The target was a cupin domain-containing protein from Halobacterium, possibly a single domain of it: MTASETASHVVRRASDVEYETVDAADGMRKGVLLDDSDGAPNFAMRRFVLESGASVPEHTNEVEHEQYVLAGEYTVGIEGETYEVSAGDSLLVPAGAVHWYENDGDEEGAFICVVPNGDDSIELVE

The starting design was a 65-residue minibinder: NAAERFARYSPYQQAAIERHRQRRALRRELRRVPKGSGEARRLRRILKIKIAEARRAQRAYRANQ

Predicted structure:
Amino acid sequence: MTASETASHVVRRASDVEYETVDAADGMRKGVLLDDSDGAPNFAMRRFVLESGASVPEHTNEVEHEQYVLAGEYTVGIEGETYEVSAGDSLLVPAGAVHWYENDGDEEGAFICVVPNGDDSIELVE
Amino acid sequence: NAAERFARYSPYQQAAIERHRQRRALRRELRRVPKGSGEARRLRRILKIKIAEARRAQRAYRANQ
Repeated sequence: MTASETASHVVRRASDVEYETVDAADGMRKGVLLDDSDGAPNFAMRRFVLESGASVPEHTNEVEHEQYVLAGEYTVGIEGETYEVSAGDSLLVPAGAVHWYENDGDEEGAFICVVPNGDDSIELVE
Repeated sequence: NAAERFARYSPYQQAAIERHRQRRALRRELRRVPKGSGEARRLRRILKIKIAEARRAQRAYRANQ
């Protein structure tokens, strides 16, 4: 898939992003903003929503996750350390690190998550 | 794998993750009971206590680093 591919640009409107529930979690939704299907060969950009009371179980991924908090205040566990984060904070979750999320507040949380394209599947700790 | 990674964590790290598991279990049970019920109120009270316990444990741990 090379010679016929033309570099193209994408502006994706917020209203066109389709959100899906994250089956492994309680109260988390995921919207893929841009990824390789849009012509972005290296990284996928996703927006996650943590509903009030959301709980994401401890898990790992084979790739690193770079995150930027867009809204709300919530709690992140990374490698057994706990951090309260709020809009404007940045996180690096290294490949293989056990992490979890919890929104104990009354307001919705949201963050951008950028990962390398490839296997970012969730492996639950159990 | 994730289970092997977890097993290598310190006792504090393991306990912190276990506390999160306990809160998640309470939240899942809370979703299964009628909103506004006495049982829902009881579960919310327990959850509040568990959140406070986890925060105290973290403060104590960090004070000893």

The site was an acidic surface of strands and loops. The binder's first helix lay near target E79, V98 and V125, its second ran past target E58, W100, E102 and D26, and its third approached target T82 and E84. All structures and binding outcomes here were computational predictions, and none was measured. Each trial mutated the template, the best design up to that point, and was compared with it.

Trial 1 changed R to L at position 23 and R to V at position 27, and ranked far lower. Both second-helix arginines had formed salt bridges with target E102, and R27 also reached target D104. Hydrophobic side chains cannot pair with carboxylates, a plausible cause, but the variant had no reliable pose to inspect.

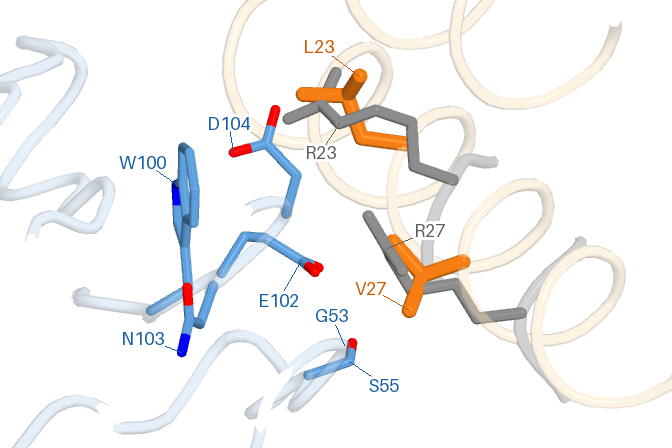
R to L at position 23 and R to V at position 27 near target E102 and D104, with old side chains gray, new ones orange and target residues blue. These views use one predicted model apiece and draw its polar contacts as dashes; only those that persist from model to model count as bonds in the text.

Trial 2 changed I to T at position 51 and underperformed in silico. In the third helix, I51 had only grazed target D104, and the variant could not be placed with confidence. So faint a contact did not explain the loss, although threonine's weaker preference for helices may have mattered.

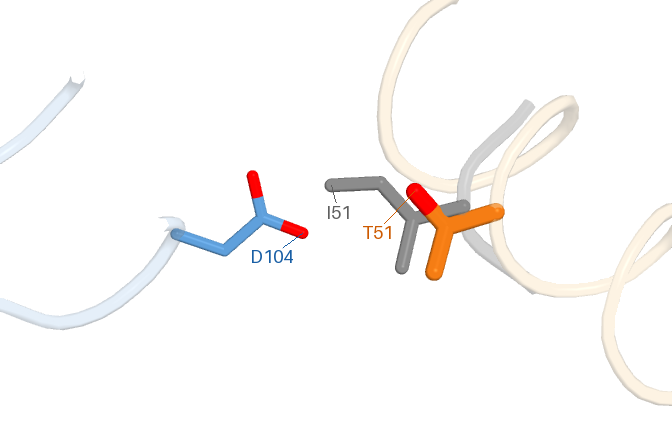
I to T at position 51, beside target D104.

Trial 3 combined A to L at position 2, A to S at position 16 and R to N at position 23, and ranked about level, leaving the template unchanged. L2 still lay against target T60, E123 and V125, but without alanine's backbone hydrogen bond. S16 added a hydrogen bond to the backbone of target G80, while N23 gave up the salt bridge to target E102. Gains and losses may have cancelled, and that bridge was evidently dispensable in this combination.

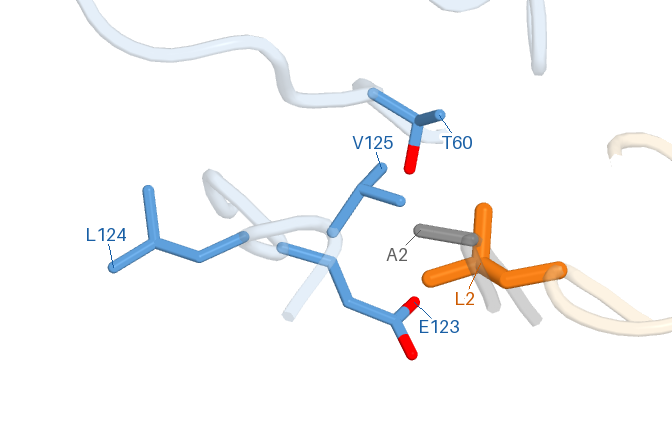
A to L at position 2, with target T60, E123 and V125.

Trial 4 made R to Y at position 5, H to Q at position 20 and Y to R at position 61, and came out far behind in the prediction. R5 had paired with target E79, H20 had rested on target P57, W100 and E102 while hydrogen bonding to target E58, and Y61 had brushed target E81. No dependable pose emerged, and the damage could not be assigned to any one mutation.

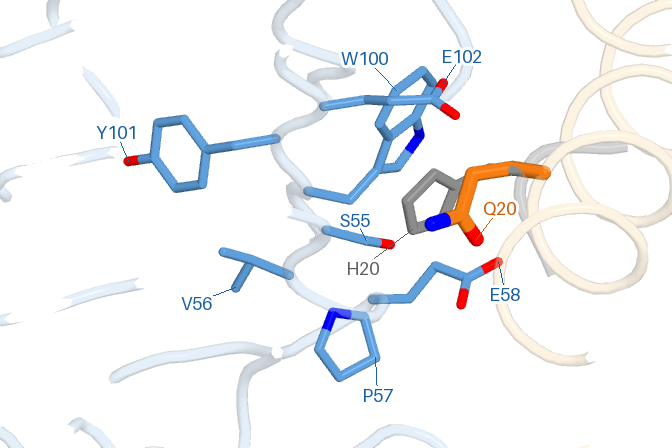
H to Q at position 20, among target P57, E58, W100 and E102.

Trial 5 changed Y to H at position 61 and was predicted to strengthen binding. Where tyrosine had hardly met target E81, this third-helix histidine hydrogen bonded to it. Binder Q13 also gained a bond to that glutamate, although binder Q58 lost one to target T82. The smaller ring probably placed a donor at a better distance from the carboxylate. This variant became the template.

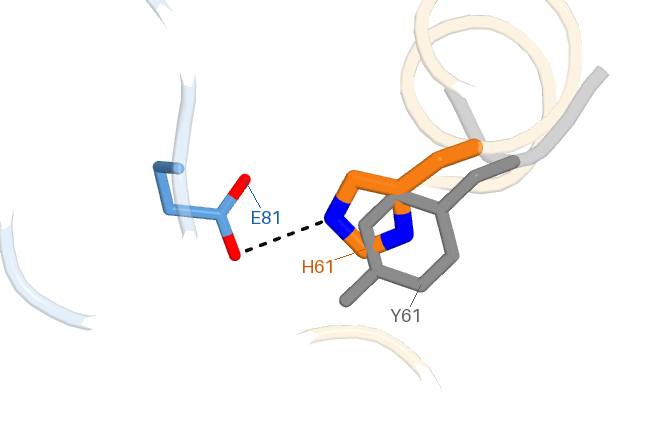
Y to H at position 61, next to target E81.

Trial 6 paired Q to N at position 13 with Q to K at position 58, and ranked lower. N13 hydrogen bonded to target G80, E81 and T82, while K58 left target T82 for salt bridges with target E84 and D104. However, the pose shifted, and binder A2 lost its hold on target T60 and E123. Attractive new contacts did not guarantee a better interface overall.

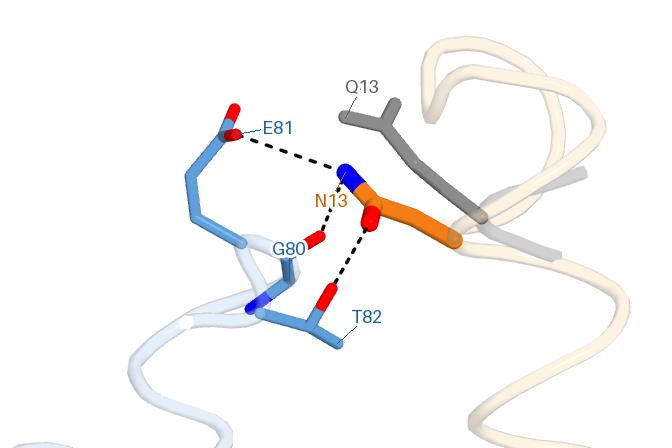
Q to N at position 13 near target G80, E81 and T82, with the old binder laid onto the new pose.

Trial 7 changed R to K at position 27 and R to E at position 55, and was expected to reduce affinity sharply. K27 preserved the salt bridges to target E102 and D104. In the third helix, E55 replaced a bridge to target E84 with a like charge beside it, and binder Q13 lost its bond to target E81. Repulsion was the likelier cause, though neither mutation was tested alone.

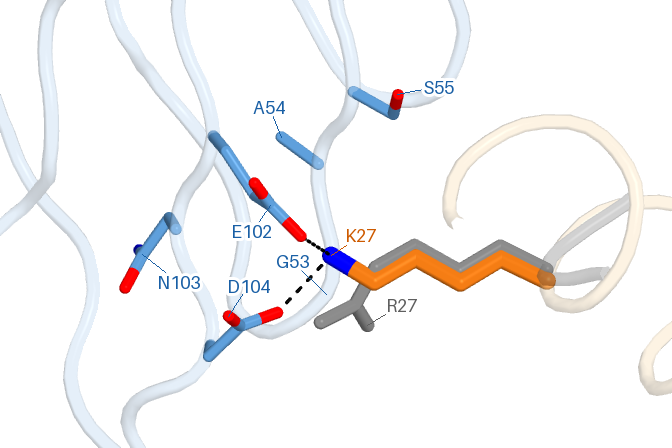
R to K at position 27, facing target E102 and D104.

Trial 8 combined H to A at position 20, R to K at position 24 and I to T at position 51, and underperformed badly in silico. Alanine removed the ring that had covered target W100 and E102. R24 had bridged to target D26 and bonded to the backbone of target A24, a reach that lysine might not match. With no trustworthy pose, and with T51 already unfavorable alone, the causes stayed entangled.

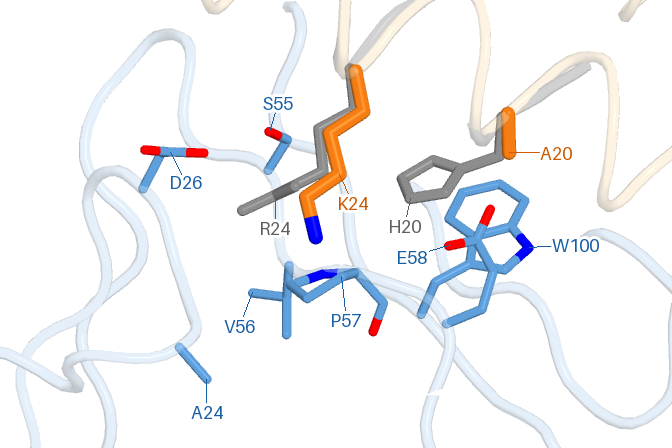
H to A at position 20 and R to K at position 24 near target D26, P57 and W100, with the variant laid onto the earlier design's pose.

Trial 9 made F to K at position 6, R to Q at position 23 and R to Y at position 62, and ranked much lower. F6 had made a hydrophobic contact with target V125, R23 had paired with target E102, and R62 had bonded to the backbone of target T82. The mutations touched every helix, and the pose became too uncertain to show which mattered.

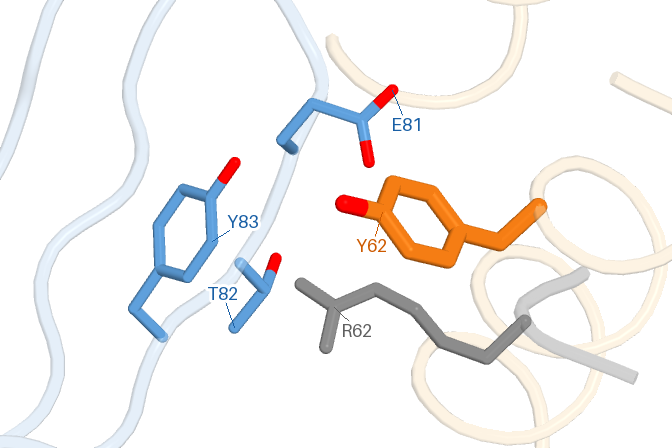
R to Y at position 62, beside target E81, T82 and Y83.

Trial 10 changed I to T at position 17 and Q to E at position 58, and came out ahead in the prediction. T17, in the second helix, kept touching target E58 but let go of target G80 and V98. The binder's own E58 stayed against target T82 without glutamine's hydrogen bond. Nearby, binder Y12 gained a bond to target T82, and binder Y9 and Q13 settled against target G80 and E81, respectively, while binder A2 lost contacts. The benefit may have come from this reseating, and both mutations entered the template.

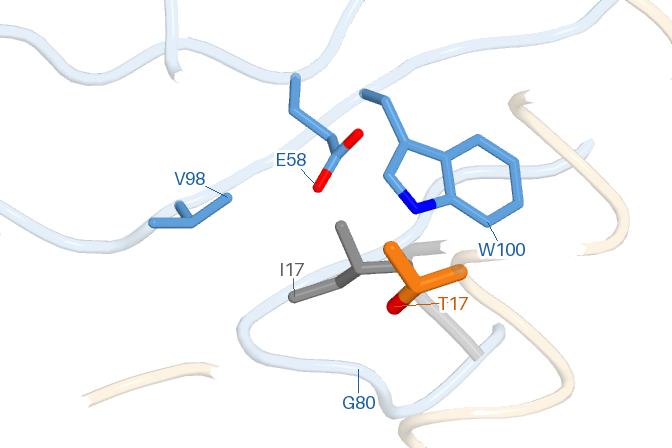
I to T at position 17, with target E58, G80 and V98.

Trial 11 paired A to R at position 2 with Y to Q at position 9, and was predicted to weaken binding greatly. R2 reached target V125 and E126, where alanine had scarcely made contact. Y9, in the loop after the first helix, had lain on target E79 and G80, whereas Q9 held nothing steadily. Binder E58 also came close to the like charge of target E84. Losing the broad aromatic surface may have outweighed any gain at the tip.

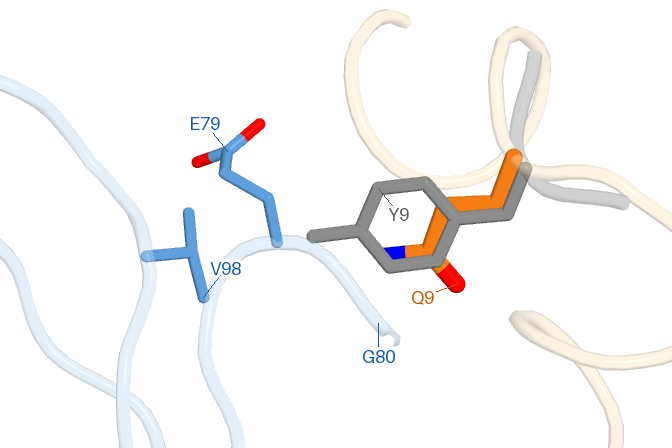
Y to Q at position 9, near target E79, G80 and V98.

Trial 12 changed Q to A at position 13 and ranked far lower. Early in the second helix, glutamine had packed against target G80 and E81 and hydrogen bonded to the latter. Alanine kept only the G80 contact, and binder E58 again approached target E84. In this template, the lost bond and the repulsion offered a reasonable explanation.

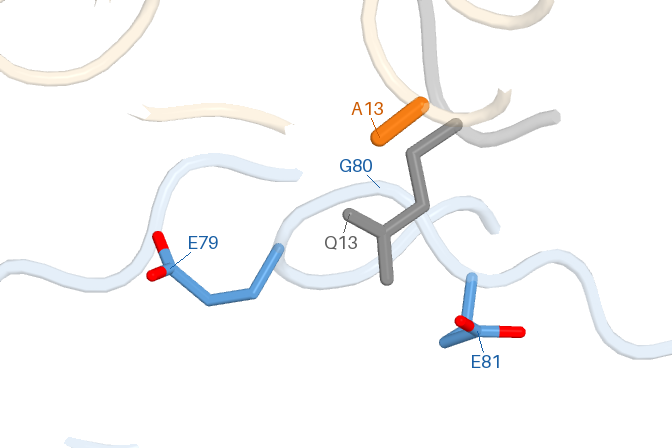
Q to A at position 13, beside target G80 and E81.

Trial 13 combined H to D at position 20, R to V at position 21 and R to Q at position 24, and fell far behind in the prediction. H20 had been bonding to target E102 and the backbone of target V56, while R21 and R24 had bridged to target E58 and D26, respectively. No convincing pose was found. Adding an acid while removing arginines probably suited this negative surface poorly.

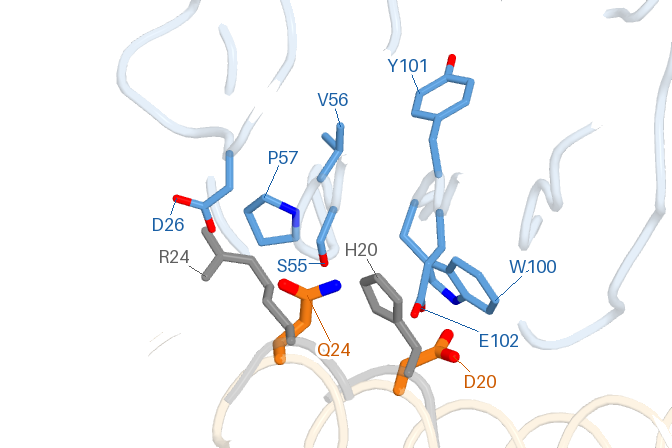
H to D at position 20 and R to Q at position 24 near target D26, V56 and E102, with the variant laid onto the earlier design's pose.

Trial 14 combined Q to A at position 13, H to Y at position 20 and R to Q at position 24, and outperformed the template in silico. Y20 stayed on target W100 and E102 and hydrogen bonded to the backbones of target V56 and Y101. Q24 traded the bridge to target D26 for a hydrogen bond to target S55, and binder R55 gained a bridge to target E102. A13 again touched only target G80. Since A13 had been costly alone, the other mutations presumably compensated, perhaps through tyrosine's ability to both pack and bond. All three were carried forward.

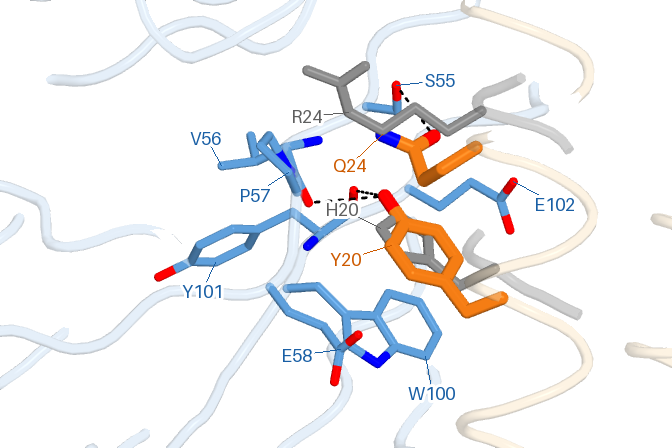
H to Y at position 20 and R to Q at position 24, with target S55, V56, W100, Y101 and E102.

Trial 15 changed R to F at position 23 and R to Q at position 55, and was expected to reduce affinity substantially. R23 had paired with target E102, and R55 by now bridged to target E102 and D104 and hydrogen bonded to target T75. The variant lacked a credible pose, possibly because neutral replacements left that acidic patch short of partners.

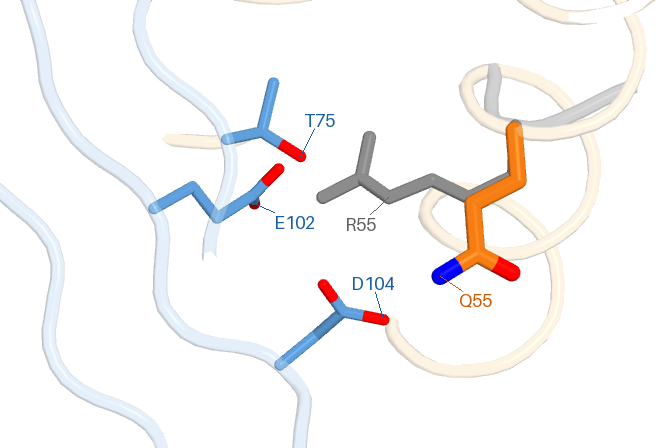
R to Q at position 55 near target T75, E102 and D104, with the variant laid onto the earlier design's pose.

Trial 16 changed Y to W at position 20 and underperformed by a wide margin in silico. Tryptophan spread across target S55 through E58 and W100 through E102, but made neither of tyrosine's backbone hydrogen bonds. This suggested that a well-placed hydroxyl was worth more here than a larger ring.

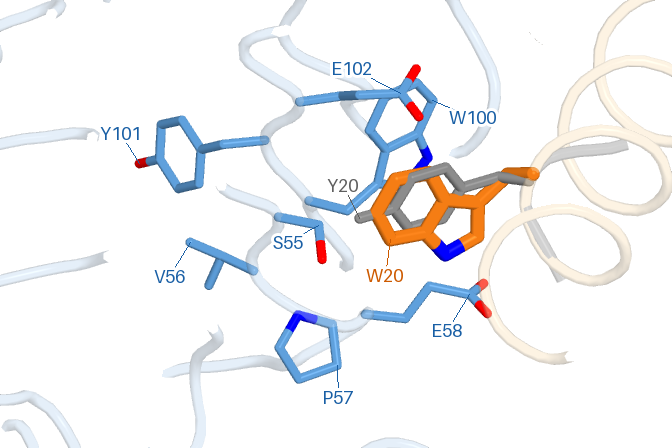
Y to W at position 20, among target V56, P57, W100, Y101 and E102.

Trial 17 changed R to K at position 23 and ranked much lower. Lysine kept the bridge to target E102 and added one to target D104. The pose shifted, however, and binder R5 and Y12 lost their hydrogen bonds to target G96 and T82, respectively. Charge alone could not account for this, since neutral asparagine had been tolerated in trial 3. Lysine may instead have drawn the binder into a poorer position.

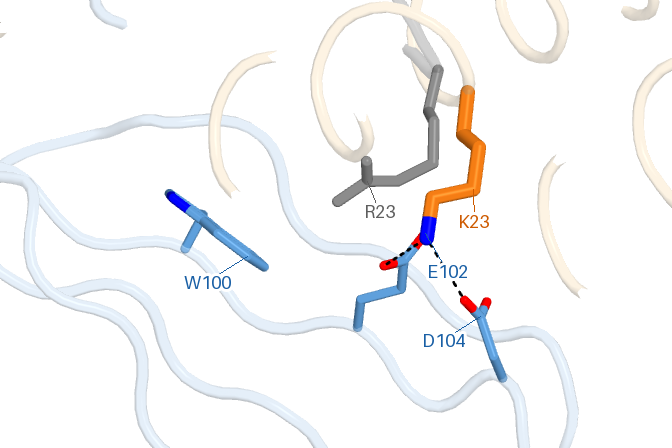
R to K at position 23, with target W100, E102 and D104.

Trial 18 made A to F at position 2, R to M at position 5 and R to Y at position 55, and was predicted to weaken binding severely. A2 had been marginal, but R5 had engaged target E79, G96 and V98, and R55 had held target T75, E102 and D104. The pose was unresolved. Removing salt bridges at distant parts of the site was a plausible cause.

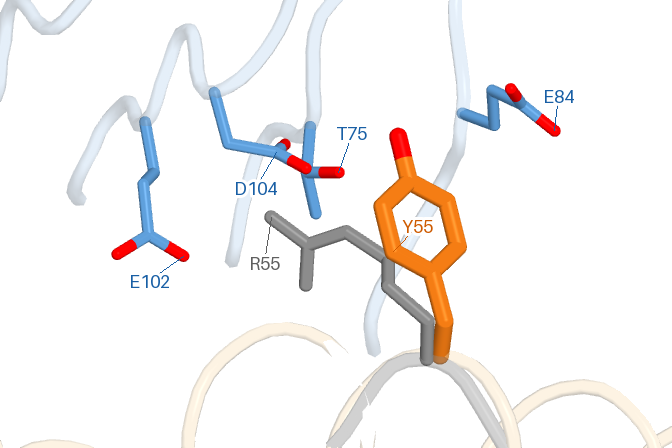
R to Y at position 55 near target T75, E102 and D104, with the variant laid onto the earlier design's pose.

Trial 19 paired A to S at position 13 with R to S at position 27, and came out far behind in the prediction. A13 had rested on target G80, while R27 had lain against target S55 and bridged to target E102. Serine has neither arginine's reach nor its charge, but without a reliable pose, an effect from position 13 could not be excluded.

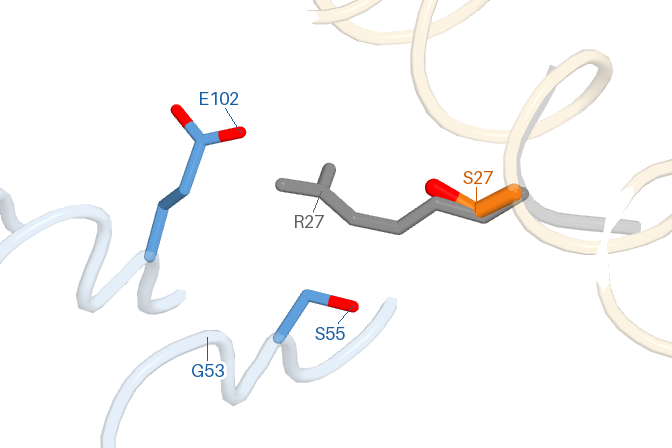
R to S at position 27 near target S55 and E102, with the variant laid onto the earlier design's pose.

The best design overall came from trial 14 and carried A13, T17, Y20, Q24, E58 and H61. It ranked far higher than the starting design, with a confidently predicted interface: NAAERFARYSPYAQAATERYRQRQALRRELRRVPKGSGEARRLRRILKIKIAEARRAERAHRANQ

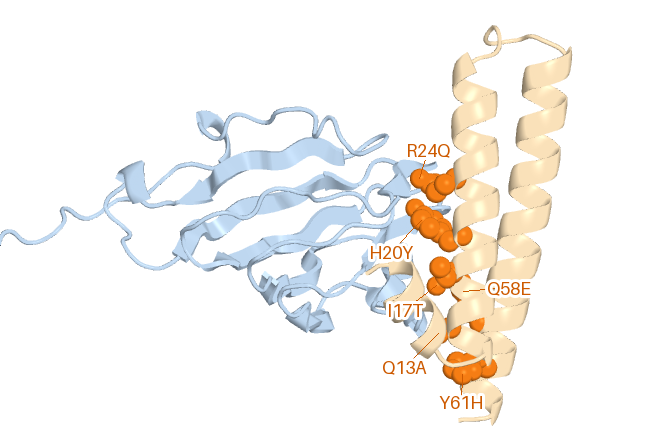
The whole final complex, with the target pale blue, the binder pale orange and the side chains that differ from the start as orange spheres.

Against this target, the predictions favored an aromatic residue with a hydrogen-bonding tip at the center, flanked by arginines. Tyrosine at binder position 20 covered target W100 and E102 and bonded to the neighboring backbone. Arginines at binder positions 23, 27 and 55 converged on target E102, with R55 also reaching target D104, and those at positions 5, 21 and 31 paired with target E79, E58 and D26, respectively. Most of these were changed only alongside other mutations, and R31 never, so their individual weights remained uncertain.

Toward the edges, the predictions favored histidine at binder position 61 for target E81 and isoleucine over threonine at position 51. The best design also kept tyrosines at positions 9 and 12 against target E79 to T82, and used glutamine at position 24 to bond to target S55. The predictions argued against tryptophan at position 20, lysine at position 23, stripping several arginines at once, and probably acids at positions 20 and 55. Alanine at position 13 was favored only together with Y20 and Q24, so each side chain had to be judged with its neighbors and the pose they produced.